Researcher: The target is an MmcQ-like protein: MNLNKAKTFCRSLPGAIESVKWGEVLVFTVGEKMFACTDADGESNRISFKVEDERFLELSDRPGFVPAPYLARAKWVMIEDVKTVAEDEAKALLRRSYELVFAKLSKKMQREIGEQV

The starting nanobody, numbered sequentially along its chain, is: QVQLVESGGGLVQPGGSLRLSCAASGFTFSDDAMTWVRQAPGKGPEWIATIGDRGKTMYDDSTKGRFTISRDNAKNTLYLQMTSLKPEDTALYYCAKIKFLLTLEVETDYDYRGPGTQVTVSS

In silico complex, binder last:
């Protein structure tokens, strides 16, 4: 996987919005809730996202994965270099992060985003 | 424990200048990107400028060219030099560590921002 493809995939998810926070962090949101983030300047290939509680330890201990800095309590992991992860697997992890965040949105917001698809 | 203490605000006439300071402690200041944010009464927070750990700067368009962010890692201090001040710059100004702002995006229980410093631009 490469970082540009990962960003394009995040943008393709229903109702996903890409923005830069504080001039430094590129974030992807659904219903105003973040599901992925990376560096805005593109000088790294790292990406962070939410995972299931039951998978957090497994994924955090995997080579090339770490608990996301400052976000580990929220069960976020970081891929240190997305090029080390197969494209299909990276897309599956990012889609799953989106799904976890989407499921916690209000029923009204879930319906509104579904009507835009 | 992380502390951020802002100072240097005050009352100034339009066209005037101020230099804000943010004294940092409880973390390795040189390792973190730092930012200035302001909030006027009845408005949401507004991002102003960010300086990276290697000194790269980014500015919001509304303050670009008038405000300069800088850091002194030896003194653990962040600065905002403000010039050509306008009444619409009146706000509470506070500094933040970027990583703490990320925590607030996913967890609302932690707010490590300081008390801020008031800037009032009025005749």
């Amino acid at each position: 996987m490469n970082l540009n493809k990962a960003k394009t995939f995040c943008r393709s998810l229903p109702g996903a919005i890409e923005s830069v926070k504080w001039g430094e962090v590129l974030v992807f949101t659904v219903g105003e809730k973040m599901f992925a983030c990376t560096d805005a300047d593109g000088e790294s290939n790292r990406i962070s996202f939410k995972v299931e509680d039951e998978r957090f330890l497994e994924l955090s201990d995997r080579p090339g994965f770490v608990p996301a800095p400052y976000l580990a309590r929220a069960k976020w992991v970081m891929i240190e270099d997305v090029k080390t992860v197969a494209e299909d697997e990276a897309k599956a992890l990012l889609r799953r992060s989106y799904e976890l965040v989407f499921a916690k949105l209000s029923k009204k917001m879930q319906r509104e985003i579904g009507e835009q698809v | 424990q992380v502390q951020l203490v802002e100072s240097g605000g005050g009352l100034v006439q339009p066209g005037g200048s101020l230099r804000l300071s943010c004294a940092a402690s409880g973390f390795t200041f040189s390792d973190d990107a730092m930012t200035w944010v302001r909030q006027a009464p009845g408005k949401g927070p507004e991002w102003i400028a960010t300086i990276g750990d290697r000194g790269k700067t980014m500015y919001d368009d509304s303050t670009k060219g008038r405000f300069t962010i800088s850091r002194d890692n030896a003194k653990n201090t962040l600065y905002l030099q403000m010039t050509s001040l306008k009444p619409e710059d009146t706000a509470l100004y506070y500094c933040a560590k970027i990583k703490f702002l990320l925590t607030l995006e996913v967890e609302t229980d932690y707010d490590y921002r300081g008390p801020g410093t008031q800037v009032t631009v009025s005749s």

Modeller: All structures and binding effects here are computed estimates that await experimental confirmation.

Researcher: What does Met58Phe+Lys99Gly do, in the binder's CDR2 and CDR3 loops respectively?

Modeller: The predicted effect is positive, making this the running best. The start has no reliable pose, but now Phe58 rests against target Gly23 and Glu24, while Gly99 grazes target Tyr70. Either the added ring or the removed charge could be helping.

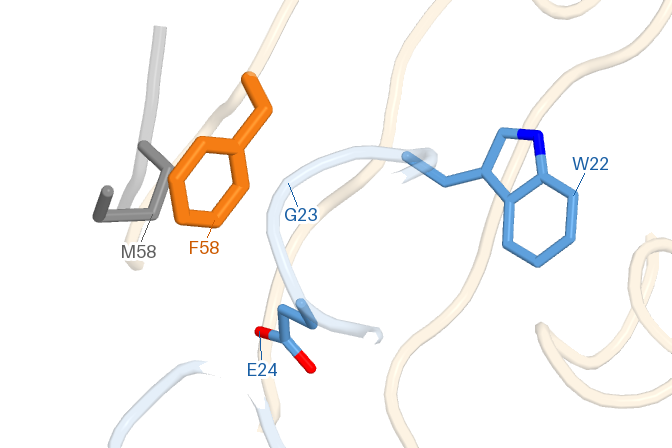
Met58Phe beside target Trp22, Gly23 and Glu24, with the old side chain gray, the new one orange and target residues blue. These views use one predicted model apiece and draw its polar contacts as dashes; only those that persist from model to model count as bonds in the text.

Researcher: And Leu101Asn+Val106Tyr, both in CDR3?

Modeller: It is far inferior by the score, and its placement is uncertain. Leu101 normally meets target Trp22, and Val106 meets target Leu71 and Trp76. A polar amide may suit the first hydrophobic site poorly, or a large ring may crowd the second.

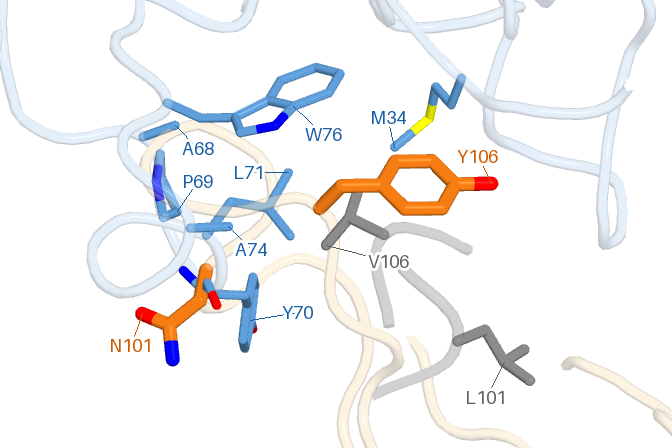
Leu101Asn+Val106Tyr laid onto the earlier pose, near target Met34, Tyr70, Leu71 and Trp76.

Researcher: What about Asp109Gly, further along CDR3?

Modeller: The predicted effect is about neutral, so Asp109 stays. Its salt bridge to target Arg73 disappears, which suggests that this charge pair adds little here.

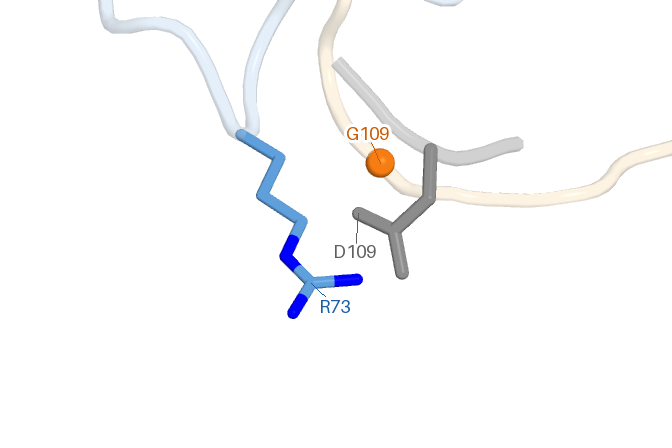
Asp109Gly beside target Arg73.

Researcher: How does Gly99Lys+Leu102Phe fare in the same loop?

Modeller: The predicted effect is strongly negative, with no dependable pose. Lysine puts a long, charged chain back where glycine skims target Tyr70. Phenylalanine may be too bulky for leucine's place among target Trp22, Met34 and Leu71. Either could be responsible.

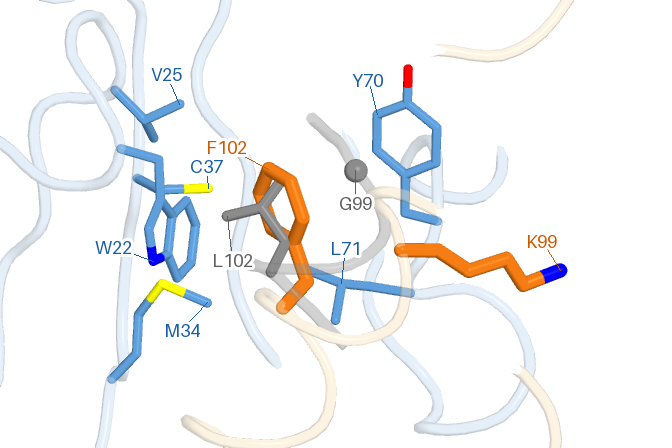
Gly99Lys+Leu102Phe near target Trp22, Met34, Tyr70 and Leu71.

Researcher: And Leu102Ile alone?

Modeller: By the score it is inferior. Isoleucine keeps target Trp22 and Leu71 but loses Met34, although binder Asp32 gains a hydrogen bond to target Tyr70. Branching nearer the backbone may fit less well in this version of the loop.

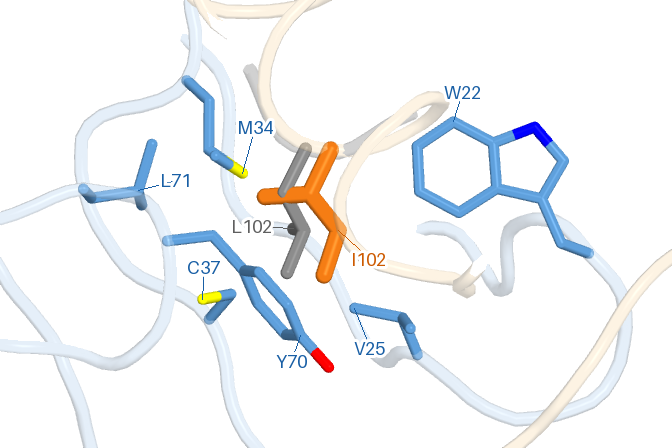
Leu102Ile among target Trp22, Val25, Met34 and Leu71.

Researcher: What happens next door with Leu101Val?

Modeller: This has a negative predicted effect. The shorter valine may not reach target Trp22 as leucine does, though the pose is too uncertain to tell.

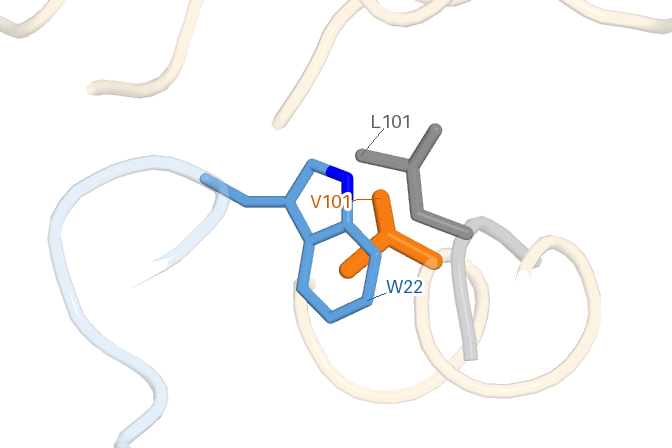
Leu101Val beside target Trp22.

Researcher: What comes of Leu102Ile+Thr108Gly in CDR3?

Modeller: The pair is far superior by the score and becomes the running best. Position 102 trades target Met34 for Val25, and position 108 gives up its faint contact with target Arg73 and Ala74. Around target Tyr70, binder Lys97 gains a hydrogen bond, Phe100 gains packing and Thr103 bonds to the backbone. Binder Tyr112 loses that tyrosine, and Glu107 loses a salt bridge to target Lys33.

Since Leu102Ile alone is inferior, Thr108Gly makes the difference, perhaps by letting the loop bend into a better fit.

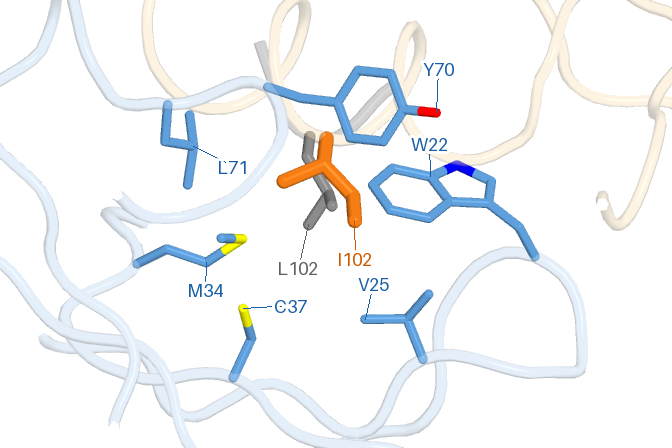
Leu102Ile with target Trp22, Val25, Met34, Tyr70 and Leu71.

Researcher: What does Asp109Gly do on this background?

Modeller: Now its predicted effect is strongly negative. Neither residue makes a lasting target contact, so contacts do not explain it. A replacement tolerated in one background can be costly in another.

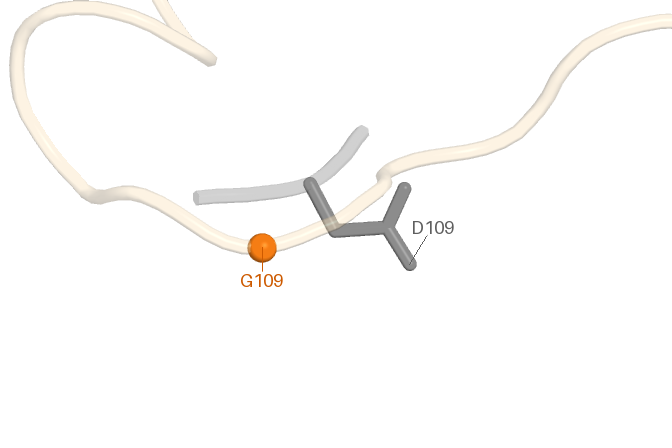
Asp109Gly with the old binder laid onto the new pose and no target residue near enough to draw.

Researcher: And Gly99Ile?

Modeller: The predicted effect is positive, and Ile99 joins the running best. Where glycine only brushes target Tyr70, isoleucine lies against both Pro69 and Tyr70, plausibly covering their rings with hydrophobic surface.

Binder Ile102 exchanges target Leu71 for Cys37, Thr103 picks up target Leu71, and Tyr112 returns to target Tyr70. Packing is lost between binder Lys97 and target Tyr70, and between binder Glu105 and target Lys21.

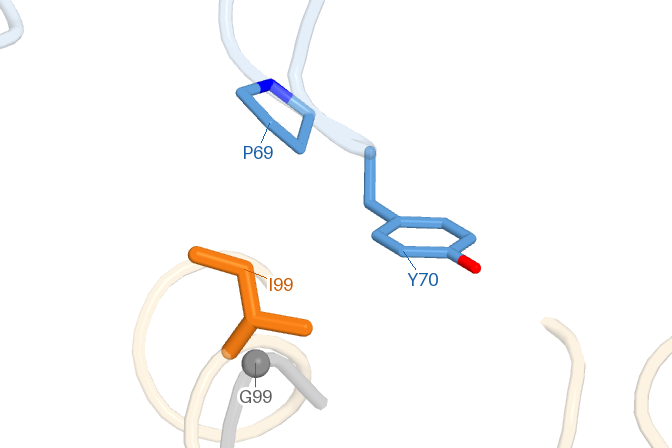
Gly99Ile beside target Pro69 and Tyr70.

Researcher: How does the trial of Val106Tyr+Glu107Pro in CDR3 go?

Modeller: It comes out far inferior by the score, without a trustworthy pose. Tyrosine may overfill valine's site at target Leu71 and Trp76. Proline restricts the backbone and removes a glutamate that pairs with target Arg73 and touches Ala74. Their effects cannot be separated.

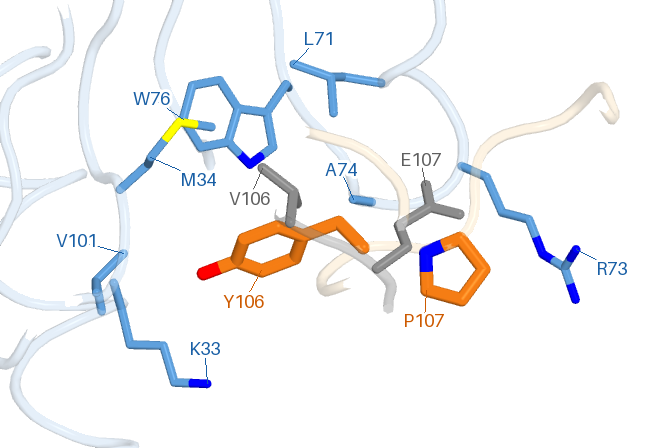
Val106Tyr+Glu107Pro near target Leu71, Arg73, Ala74 and Trp76.

Researcher: What about Thr103Asp, midway along CDR3?

Modeller: The predicted effect is large and negative. Aspartate still touches target Leu71, which binder Ile102 also regains, but the hydrogen bond to the backbone of target Tyr70 is gone. Threonine's hydroxyl can donate such a bond and a carboxylate cannot, which may explain the cost.

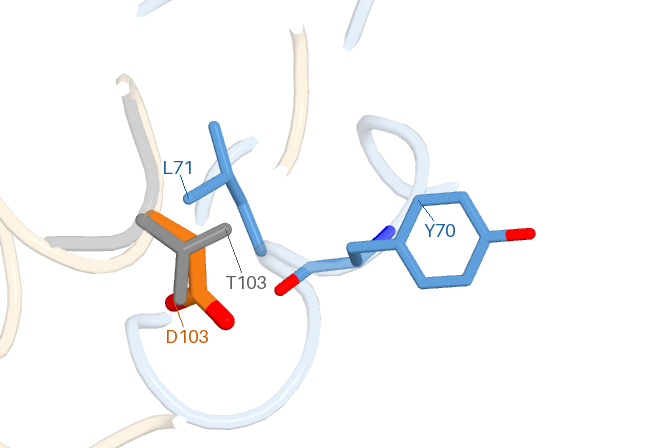
Thr103Asp beside target Tyr70 and Leu71.

Researcher: And Arg54Lys in CDR2?

Modeller: The two are roughly level by the score, so Arg54 is kept. Both form a salt bridge with target Glu43, suggesting that either positive side chain serves.

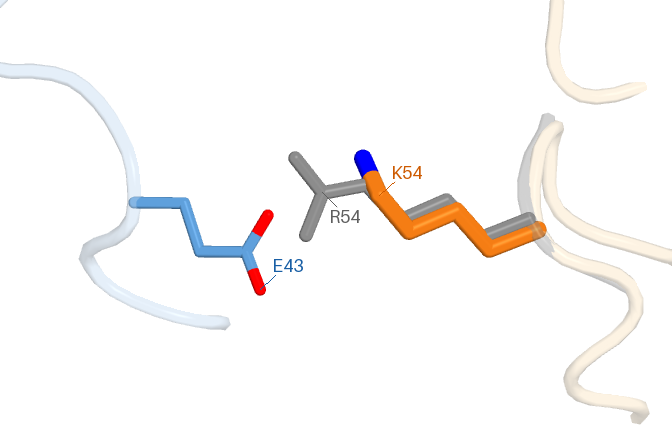
Arg54Lys beside target Glu43.

Researcher: What if Ile102Leu restores the starting residue?

Modeller: That is inferior by the score. Both isomers contact target Trp22, Val25, Met34 and Cys37, but with leucine, binder Thr103 loses its packing against target Leu71. The earlier preference is reversed, so the better shape seems to depend on the surrounding loop.

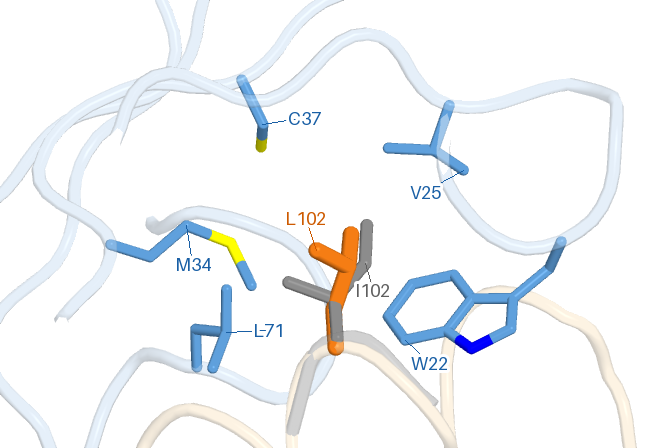
Ile102Leu among target Trp22, Val25, Met34, Cys37 and Leu71.

Researcher: How about Leu101Phe?

Modeller: A strongly negative predicted effect follows, and the pose becomes unreliable. With both smaller valine and larger phenylalanine disfavored, leucine's size and shape appear to suit target Trp22.

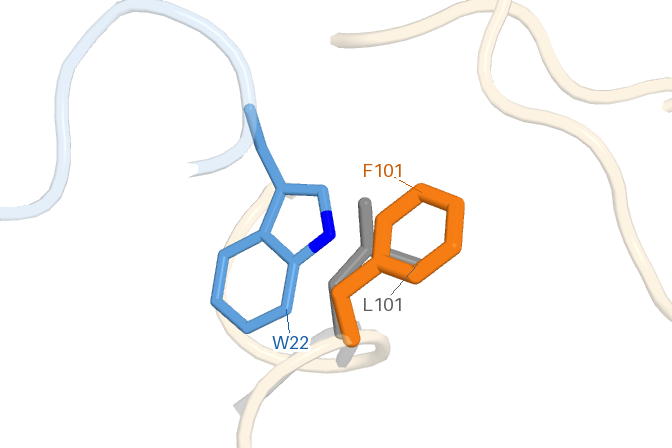
Leu101Phe beside target Trp22.

Researcher: What does Phe58Tyr+Phe100His do across CDR2 and CDR3?

Modeller: By the score, it is far inferior. Position 58 still meets target Gly23 and Glu24, and position 100 still meets target Tyr70, so the contacts offer no explanation. Burying more polar rings might be costly at either site.

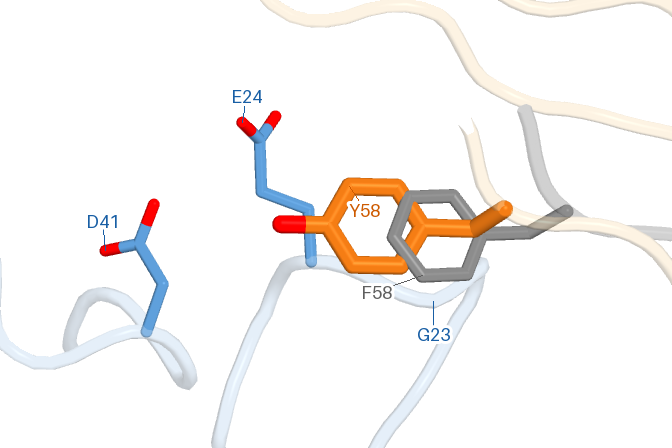
Phe58Tyr near target Gly23, Glu24 and Asp41.

Researcher: And Gly52Lys+Glu107Phe, in those same two loops?

Modeller: The predicted effect is strongly negative. Where glycine hardly reaches target Glu24, Lys52 forms salt bridges with target Glu24 and Asp41. Phe107 lies against target Leu71, Arg73 and Ala74 but forfeits the Arg73 salt bridge.

Binder Thr103 swaps its backbone hydrogen bond at target Tyr70 for packing, Phe58 loses target Glu24, and Glu105 loses target Met34. The new contacts may come at the expense of more useful ones.

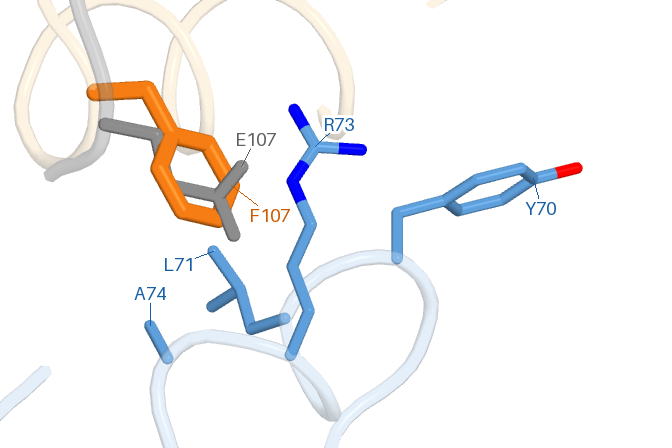
Glu107Phe near target Tyr70, Leu71, Arg73 and Ala74.

Researcher: What about Thr50Tyr+Glu105Leu, again in CDR2 and CDR3?

Modeller: This pair is far inferior by the score and has no well-defined pose. Thr50 normally hydrogen-bonds to the backbone of target Trp22 and touches Glu24, while Glu105 pairs with target Lys21 and lies against Trp22 and Met34. Tyrosine's bulk, the lost charge or both could be to blame.

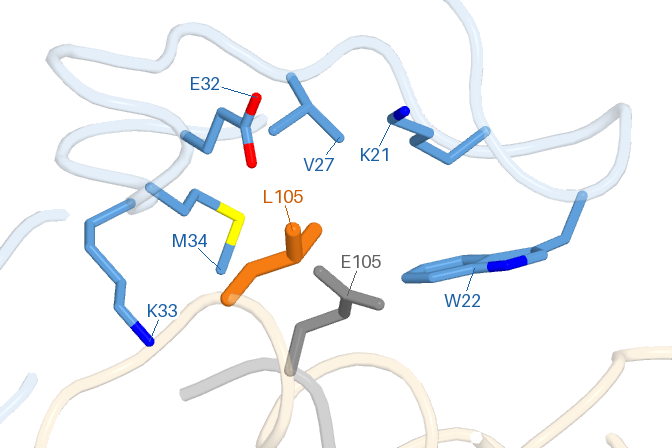
Glu105Leu near target Lys21, Trp22 and Met34.

Researcher: Which design is best overall?

Modeller: The one carrying Met58Phe+Lys99Ile+Leu102Ile+Thr108Gly. It is far superior to the start by the score, with a confidently predicted interface. Its sequence is: QVQLVESGGGLVQPGGSLRLSCAASGFTFSDDAMTWVRQAPGKGPEWIATIGDRGKTFYDDSTKGRFTISRDNAKNTLYLQMTSLKPEDTALYYCAKIIFLITLEVEGDYDYRGPGTQVTVSS

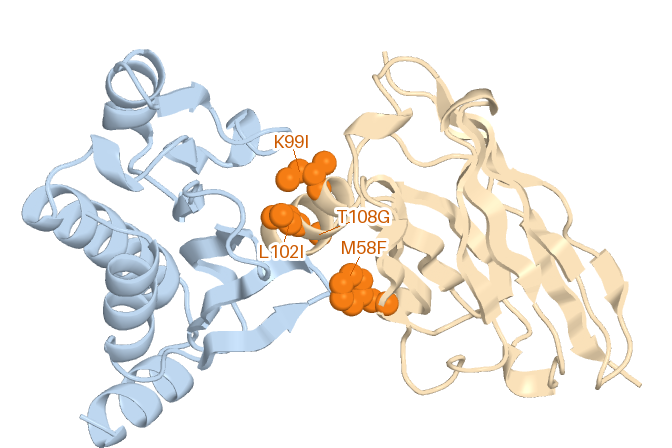
The final complex, with the target pale blue, the binder pale orange and side chains that differ from the start as orange spheres.

Researcher: What does this target want from a binder?

Modeller: The predictions favor hydrophobic cover around two target loop residues, Trp22 and Tyr70. The binder surrounds Trp22 with framework Trp47 and CDR3 Ile98, Leu101 and Ile102, and meets Tyr70 with Ile99, Phe100 and Tyr112. Its Phe58 covers target Gly23 and Glu24, and its compact Val106 sits against target Leu71 and Trp76.

The favored design also has hydrogen bonds from binder Thr50, Lys97 and Thr103, with the clearest support for Thr103. Binder Glu105 and Glu107 pair with target Lys21 and Arg73, and either arginine or lysine at 54 pairs with target Glu43. Binder Gly108 and Asp109 are favored despite making no lasting target contact.

The predictions argue against resizing Leu101 or putting aspartate at 103. Less certainly, because those replacements come in pairs, they disfavor more bulk at 50, 52, 102 or 106, lysine at 99, more polar rings at 58 and 100, and removing the glutamates at 105 and 107.